A binding site built largely from loops poses an awkward chemical problem. Exposed backbone groups and charged side chains lie among prolines, tyrosines and aliphatic residues, so a binder has to cover apolar surface without stranding the polar groups that it takes away from water. The site considered here belongs to a glutathione-specific gamma-glutamylcyclotransferase from Alphaproteobacteria, and the binder is a helical miniprotein of 70 residues. All structures and outcomes described below are computed, and none rests on a measured affinity.

The target sequence is: MKNPFFFGYGSLVNKSTHLYENAHTARISGWRRTWRHTPHHPVSLLTATPCAASEIDGLIAEVPNANWQALDERESGYDRHVATTVAHPLSHTPEIAIYAVPLQVPFQSPHAPRILLSYLDVVVQGFLLEYGEEGVARFFATTDGWDTPILNDRATPQYPRARILSPDQTALVDDFIARLAMKPQ

The starting binder sequence is: MEITVDEVFDLGLEKAKKYMGDERAEYVKKNFTEEEKERALKLYNKAKKNGLSSDEALEKVVVFFLFQFL

Predicted starting complex, target first:
Amino acid sequence: MKNPFFFGYGSLVNKSTHLYENAHTARISGWRRTWRHTPHHPVSLLTATPCAASEIDGLIAEVPNANWQALDERESGYDRHVATTVAHPLSHTPEIAIYAVPLQVPFQSPHAPRILLSYLDVVVQGFLLEYGEEGVARFFATTDGWDTPILNDRATPQYPRARILSPDQTALVDDFIARLAMKPQ
Amino acid sequence: MEITVDEVFDLGLEKAKKYMGDERAEYVKKNFTEEEKERALKLYNKAKKNGLSSDEALEKVVVFFLFQFL
Repeated sequence: MKNPFFFGYGSLVNKSTHLYENAHTARISGWRRTWRHTPHHPVSLLTATPCAASEIDGLIAEVPNANWQALDERESGYDRHVATTVAHPLSHTPEIAIYAVPLQVPFQSPHAPRILLSYLDVVVQGFLLEYGEEGVARFFATTDGWDTPILNDRATPQYPRARILSPDQTALVDDFIARLAMKPQ
Repeated sequence: MEITVDEVFDLGLEKAKKYMGDERAEYVKKNFTEEEKERALKLYNKAKKNGLSSDEALEKVVVFFLFQFL
């Protein structure tokens, strides 16, 4: 039996955050990436929601021995869904799963949660390494929820898998964030 | 009033239990390295230096623990 794969669209795209192997760039149809607030988490989470007209870039990687337990634990704030619309370069059609925040959980936080910059840095670094700068541009263009403020925690990262970005990588992230601030209101 | 690394870790983990549950909290307790505990202390001390309350500083530590699982 062949192992299943996960489809990652956020921190899982950054291979330095995990040890999963046999990784390939991939794209999923029918899903939209978005920042989302939930009452069960004190910061904004990157997630995906069903969206028929949309597709997003990501990374598939092999789940050894179909042992979903470890990945389910890492992604415990998310539900695991079967993903049937993934374009990938494998010569076979494995079972693929995608993690998303439960779709029916309403936003009920009395405070406006923040996007952690240390977390965004890791996600953007992943897209840069796997897809190049054009892939970073697509990440920003295919992600909703940028009206959520970004908390600059780079000096003392709250994200435990935070990476040290090179000066060029830091500048790239800052440039895209600055472009968001120039959008008309 | 200087808080120790073990105090921050223990208080932060107790506060995190309402989000992660006892089983994951026990995993963190058993498996966190001294470097990871020092990062939690650094988050707490930075928050206190910036004028946050002890509870607000512990919330930074709680976020750090929760993101182990996200």

The starting design cannot be placed on the target with confidence. It serves as the initial baseline, and every variant is made from, and compared with, the best design reached up to that point. Mutations always refer to the binder.

The first variant, F67M in helix 4, is predicted to be strongly beneficial. The binder now adopts a defined pose, in which M67 lies against L116, Y119, Y159 and P160 of the target. These residues form a largely hydrophobic patch, and a flexible, unbranched methionine can plausibly adapt to its shape better than a rigid phenyl ring can. F67M is carried forward as the new baseline.

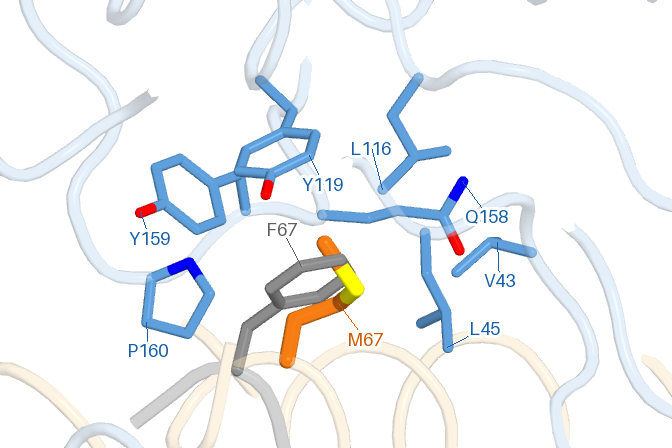
Close-up of F67M with target residues including L116, Y119, Y159 and P160, showing the old side chain in gray, the new one in orange and the target in blue. Dashes in these pictures mark polar contacts in a single prediction; the text counts only contacts that most of the models share.

Y19M, in helix 1, is predicted to be deleterious. The tyrosine only grazes the target's H40, whereas the methionine rests against the neighbouring H41 and P42. Since the new side chain appears to make fuller contact, the contacts do not explain the decline. The baseline keeps Y19.

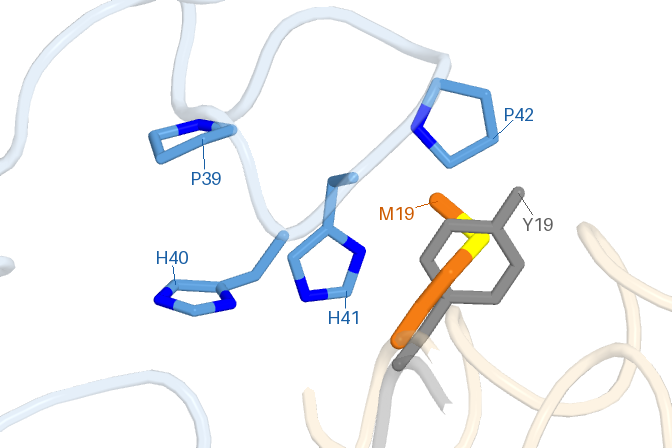
Close-up of Y19M beside target residues H40, H41 and P42.

For F64A, in helix 4, the predicted effect is severely deleterious. In the baseline, the phenyl ring lies against Q158 and P160 of the target, and with alanine in its place the complex no longer has a reliable pose. Aromatic faces associate well with proline rings, and a methyl group cannot cover the same area. F64 therefore seems to be an anchor, although it may also support the binder's own fold, and it is retained.

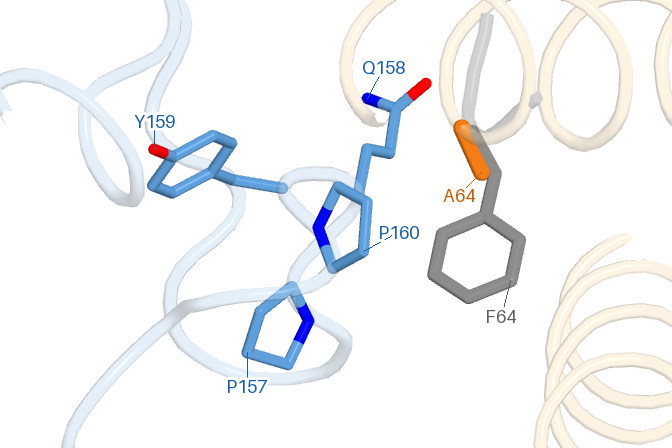
Close-up of F64A with the target loop from P157 to P160.

Combining Y27F in helix 2 with F69I in helix 4 is also predicted to be strongly deleterious. Beforehand, Y27 leans on the target's E73, and the backbone of F69 forms a hydrogen bond with that of the target's G77. Afterwards, the binder's position is too uncertain for contacts to be assigned. One mutation removes a hydroxyl group and the other puts a β-branched residue near the end of a helix, but their effects cannot be separated, and neither is kept.

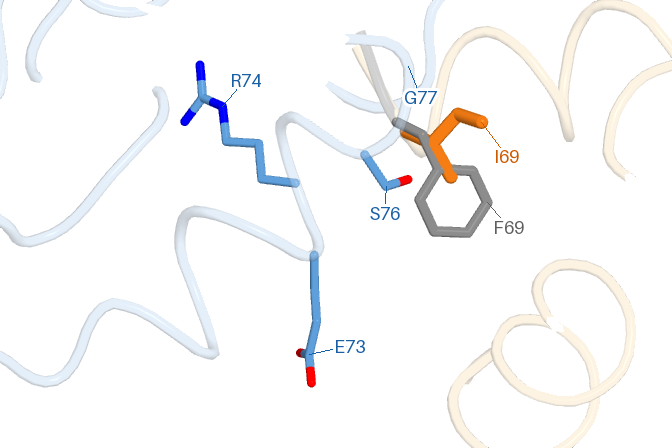
Close-up of F69I near target residues E73, R74, S76 and G77.

The single mutation F69Q is predicted to be deleterious. Glutamine keeps a hydrogen bond to the backbone of the target's G77 and adds one to S76, while the binder's L70 gains contact with the target's Y119 and a backbone hydrogen bond to Y159. Meanwhile, the binder's R24 loses its hydrogen bond to the S76 backbone. The new polar interactions may not repay that loss and the cost of desolvating an amide. The baseline is unchanged.

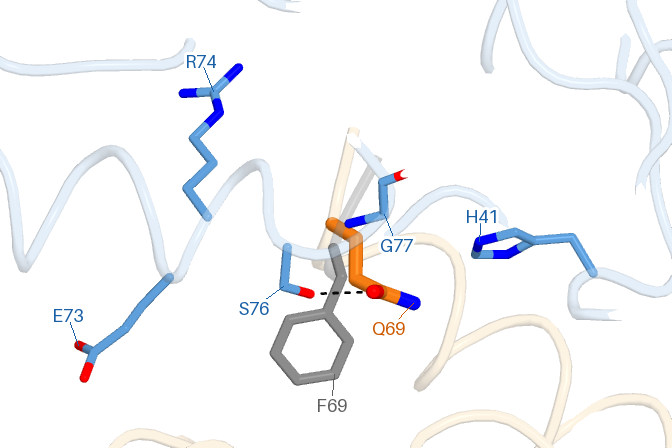
Close-up of F69Q with target residues including S76 and G77.

At position 27 of helix 2, Y27I is predicted to be beneficial. Isoleucine lies against the target's E73, as tyrosine did, and elsewhere the binder's Y19 settles more fully onto the target's H40. The aromatic ring and its hydroxyl are evidently dispensable in this model. A compact aliphatic group may suit the methylenes of the glutamate and let the binder sit slightly differently, though the contacts change too little to establish this. Y27I joins F67M in the baseline.

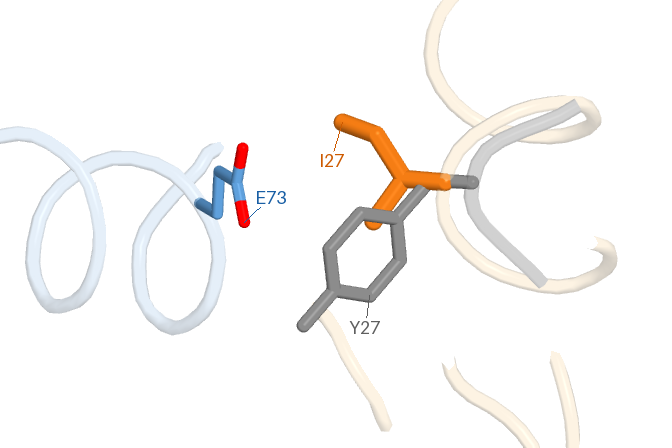
Close-up of Y27I beside the target's E73.

Together, L43I in helix 3 and F69L are predicted to be neutral. The binder's L43 reaches both T156 and Q158 of the target, whereas I43 reaches only T156, and the binder's K60 also loses touch with Q158. On the other side of the site, F69 only skims the target segment from E73 to Y78, while L69 rests on S76 and forms a backbone hydrogen bond with G77. The binder's K30 also gains a salt bridge to E73. Gains at one edge may offset losses at the other, and the pair is not adopted.

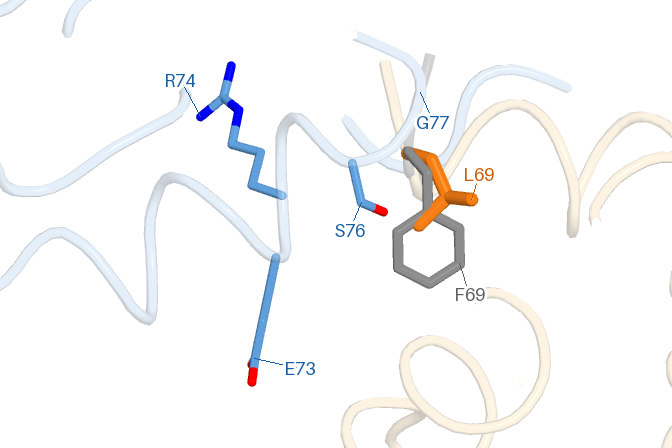
Close-up of F69L near target residues E73, R74, S76 and G77.

The reversion M67F is predicted to be markedly deleterious. Phenylalanine touches the same target residues as methionine, namely L116, Y119, Y159 and P160, and extends to V43 and L45 as well. The binder's L70 even gains a backbone hydrogen bond to the target's R74. Contacts alone thus fail to account for the result, but it agrees with the first variant and suggests that the ring is accommodated with a poorer fit. M67 stays.

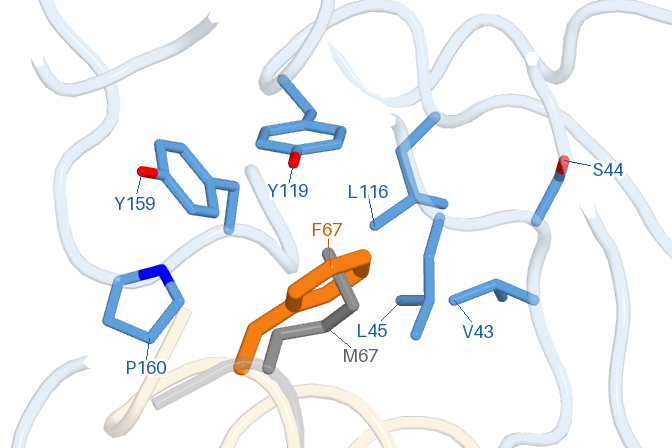
Close-up of M67F among target residues including V43, L45, L116, Y119, Y159 and P160.

A beneficial effect is predicted for L70H, at the binder's C-terminus just beyond helix 4. Leucine contacts only the target's L45. Histidine keeps that contact, lies against the target's Y78 and Y119, and hydrogen-bonds to Y78, while its backbone bonds to S11 and Y159. The salt bridge between the binder's K30 and the target's E73 also appears. An imidazole offers both a flat face and polar nitrogens, which probably suits a tyrosine-lined recess better than a purely apolar side chain does. L70H enters the baseline.

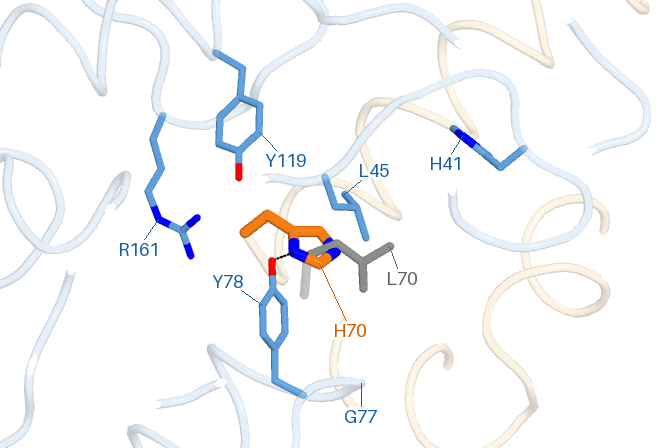
Close-up of L70H with target residues including L45, Y78 and Y119.

When R39P in helix 3 is paired with M67F, the prediction is strongly deleterious. The binder's R39 lies against the target's P160 and hydrogen-bonds to the backbone of Y159 and P160, whereas proline makes no lasting contact and may disturb the helix. F67 again occupies the hydrophobic patch, but the binder's F64 loses contact with the target's Q158 and Y159, and the salt bridge from K30 disappears. Because M67F was already very damaging alone, the cost of R39P remains unknown. Both mutations are discarded.

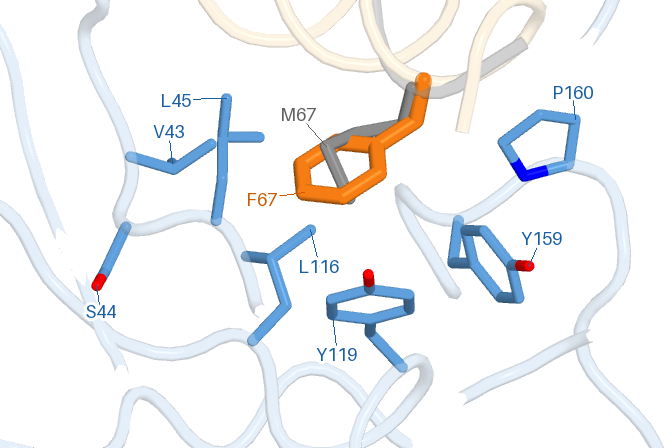
Close-up of M67F, from the variant that also carries R39P, with target residues including V43, L45, Y119 and P160.

V62I, in helix 4, is predicted to be neutral. Neither valine nor isoleucine engages the target consistently, and although the binder's M67 loses contact with the target's L45, this has no evident cost. Little is expected from a conservative change outside the binding face, and the baseline keeps V62.

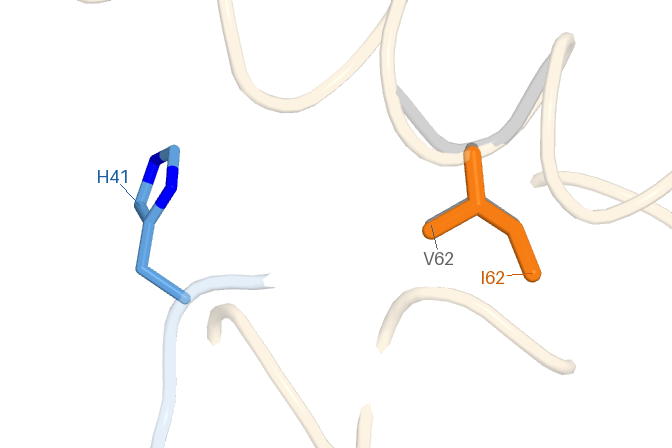
Close-up of V62I with the target's H41.

The charge reversal K60E, also in helix 4, is likewise predicted to be neutral. Both side chains lie against the target's Q158, which suggests that this contact depends on their methylene groups more than on their charge. The binder's R24 loses its hydrogen bond to the target's S76 and F64 loses contact with Q158, without an appreciable penalty. K60 is retained.

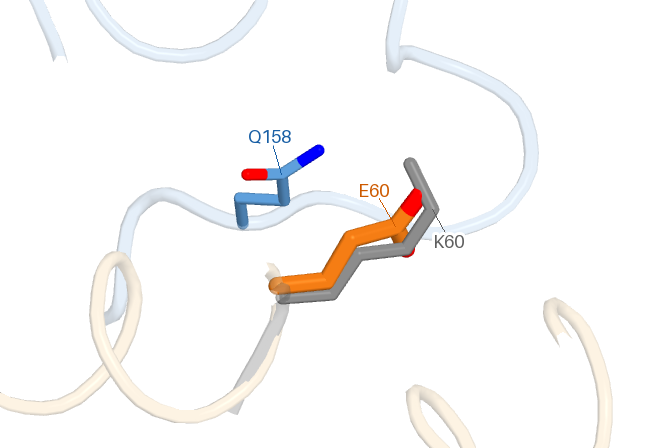
Close-up of K60E beside the target's Q158.

In helix 2, R24Y is predicted to be deleterious. Arginine both touches the target's S76 and hydrogen-bonds to its backbone, whereas tyrosine preserves only the contact. The salt bridge from the binder's K30 to the target's E73 is lost too. A long, flexible donor seems well suited to this exposed backbone, but the same hydrogen bond was lost harmlessly with K60E, so the decline may reflect a broader loosening of helix 2 from the target. The baseline keeps R24.

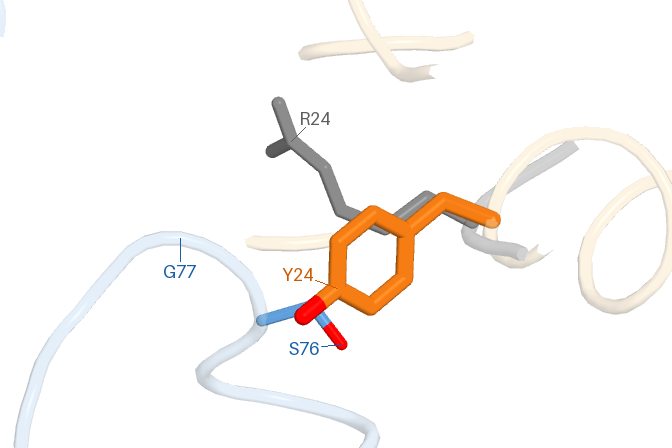
Close-up of R24Y near target residues S76 and G77.

The adjacent helix 4 mutations Q68K and F69L are jointly predicted to be beneficial. Lysine preserves the glutamine's contact with the target's P160 and its backbone hydrogen bond to R161, although it brings a positive charge close to that arginine. L69 only brushes the segment from E73 to Y78, where F69 had rested on S76.

The apparent gains lie elsewhere. The binder's N31 hydrogen-bonds to the target's E73, and H70 acquires contact with G77 and a backbone hydrogen bond to R74. In exchange, H70 loses contact with the target's Y119 and M67 with P160. The end of the binder may be reseating itself, but neither mutation is tested alone, so neither can take the credit. Both are carried forward.

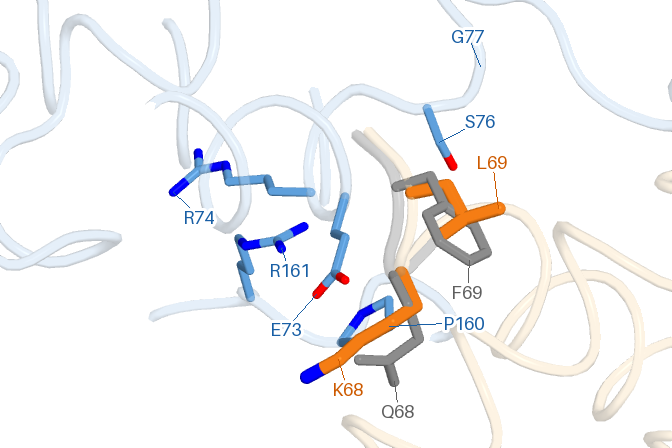
Close-up of Q68K and F69L with target residues E73, R74, S76, G77, P160 and R161.

E59F, in helix 4, is predicted to have a neutral effect. Glutamate has no persistent partner on the target, while phenylalanine reaches P42. That proline is already flanked by the binder's Y19, V63 and L66, so another apolar contact there may add little. The mutation is not adopted.

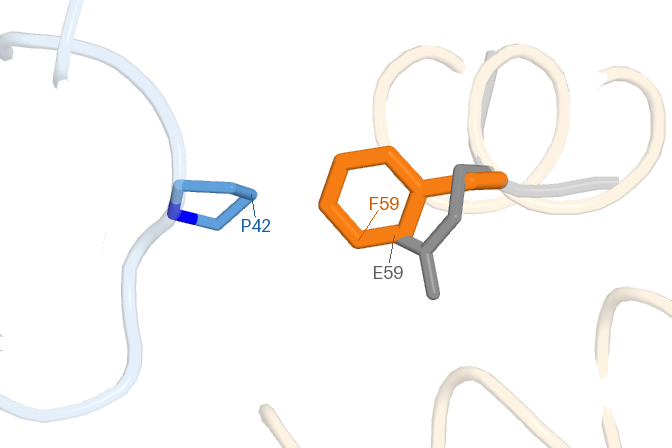
Close-up of E59F beside the target's P42.

The prediction for Y19M combined with L43I is neutral as well. Y19 lies against the target's H40 and P42, which methionine merely grazes. I43 again keeps the target's T156 but gives up Q158, as does the binder's K60 lose its hold on Q158, while M67 gains contact with the target's L116. Y19M alone was deleterious on an earlier baseline, so its effect seems to depend on the accompanying residues. Neither mutation is kept.

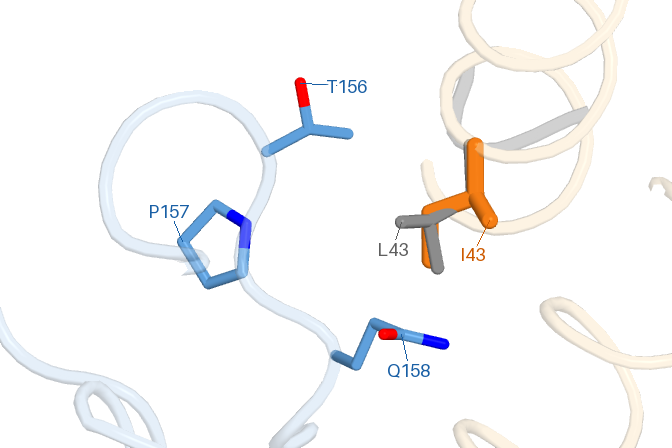
Close-up of L43I with target residues T156, P157 and Q158.

M67D is predicted to be severely deleterious. Methionine sits among V43, L45, Y119 and Y159 of the target, and with aspartate no dependable pose remains. A short carboxylate would leave much of this space unfilled and would be costly to remove from water in such apolar surroundings. M67 is again retained.

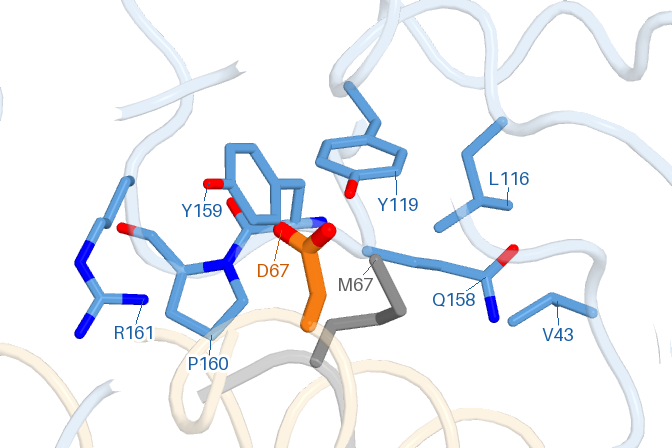
Close-up of M67D laid onto the baseline's pose, with target residues including V43, L116, Y119 and Y159.

Shortening a helix 4 side chain through L66A is predicted to be neutral. Leucine touches the target's P42, and alanine keeps this contact while adding contact and a backbone hydrogen bond with H41. The binder's Y19 and M67 also reach the target's H41, and V63 reaches L116, although M67 loses L45. A closer approach to this loop may compensate for the missing bulk. The baseline keeps L66.

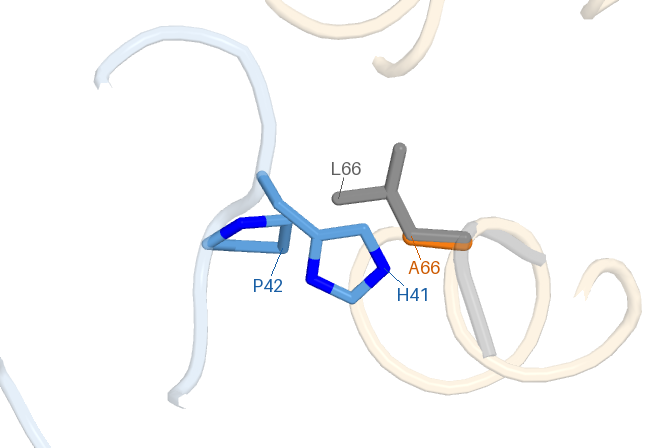
Close-up of L66A beside target residues H41 and P42.

The best design overall is thus the one reached with Q68K and F69L, which also carries Y27I, F67M and L70H. It is predicted to be far better than the starting design, and its interface is modelled with confidence.

Its sequence is: MEITVDEVFDLGLEKAKKYMGDERAEIVKKNFTEEEKERALKLYNKAKKNGLSSDEALEKVVVFFLMKLH

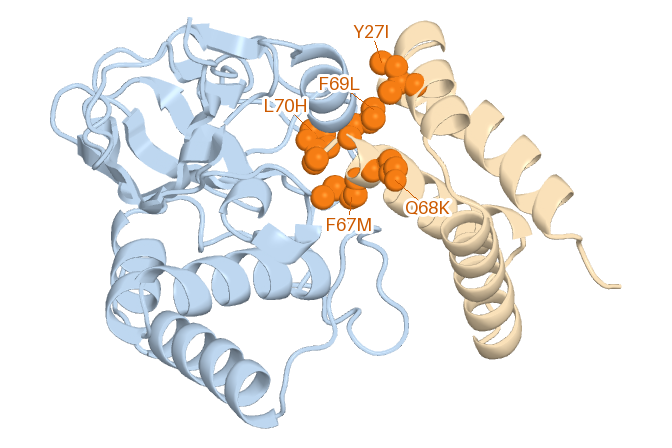
The whole final complex, with the target in pale blue, the binder in pale orange and the side chains that differ from the start as orange spheres.

The predictions favor a binder whose interface centres on the end of helix 4. Position 67 calls for a flexible hydrophobic side chain, with methionine the best of those tried against the target's V43, L45, Y119 and Y159. Position 64 calls for a large apolar group such as phenylalanine over the target's Q158 to P160. At position 70, histidine is favored for combining ring contacts with hydrogen bonding at the target's Y78, and K68 and L69 are supported as a pair.

Around this centre, the predictions favor a compact aliphatic residue at binder position 27 against the target's E73, with K30 and N31 as polar partners for that glutamate, and arginine at 24 to reach the S76 backbone. R39 donates hydrogen bonds to the backbone of the target's Y159 and P160 and is prudent to keep, as is Y19 beside the target's H40 and P42. Binder positions 59, 60, 62 and 66 tolerate the substitutions tried. The changes to avoid are phenylalanine or aspartate at 67, truncation at 64, tyrosine at 24 and glutamine at 69, along with the combination of Y27F and F69I. Throughout, the fit and chemistry of a side chain appear to matter more to the predicted outcome than how many target residues it touches.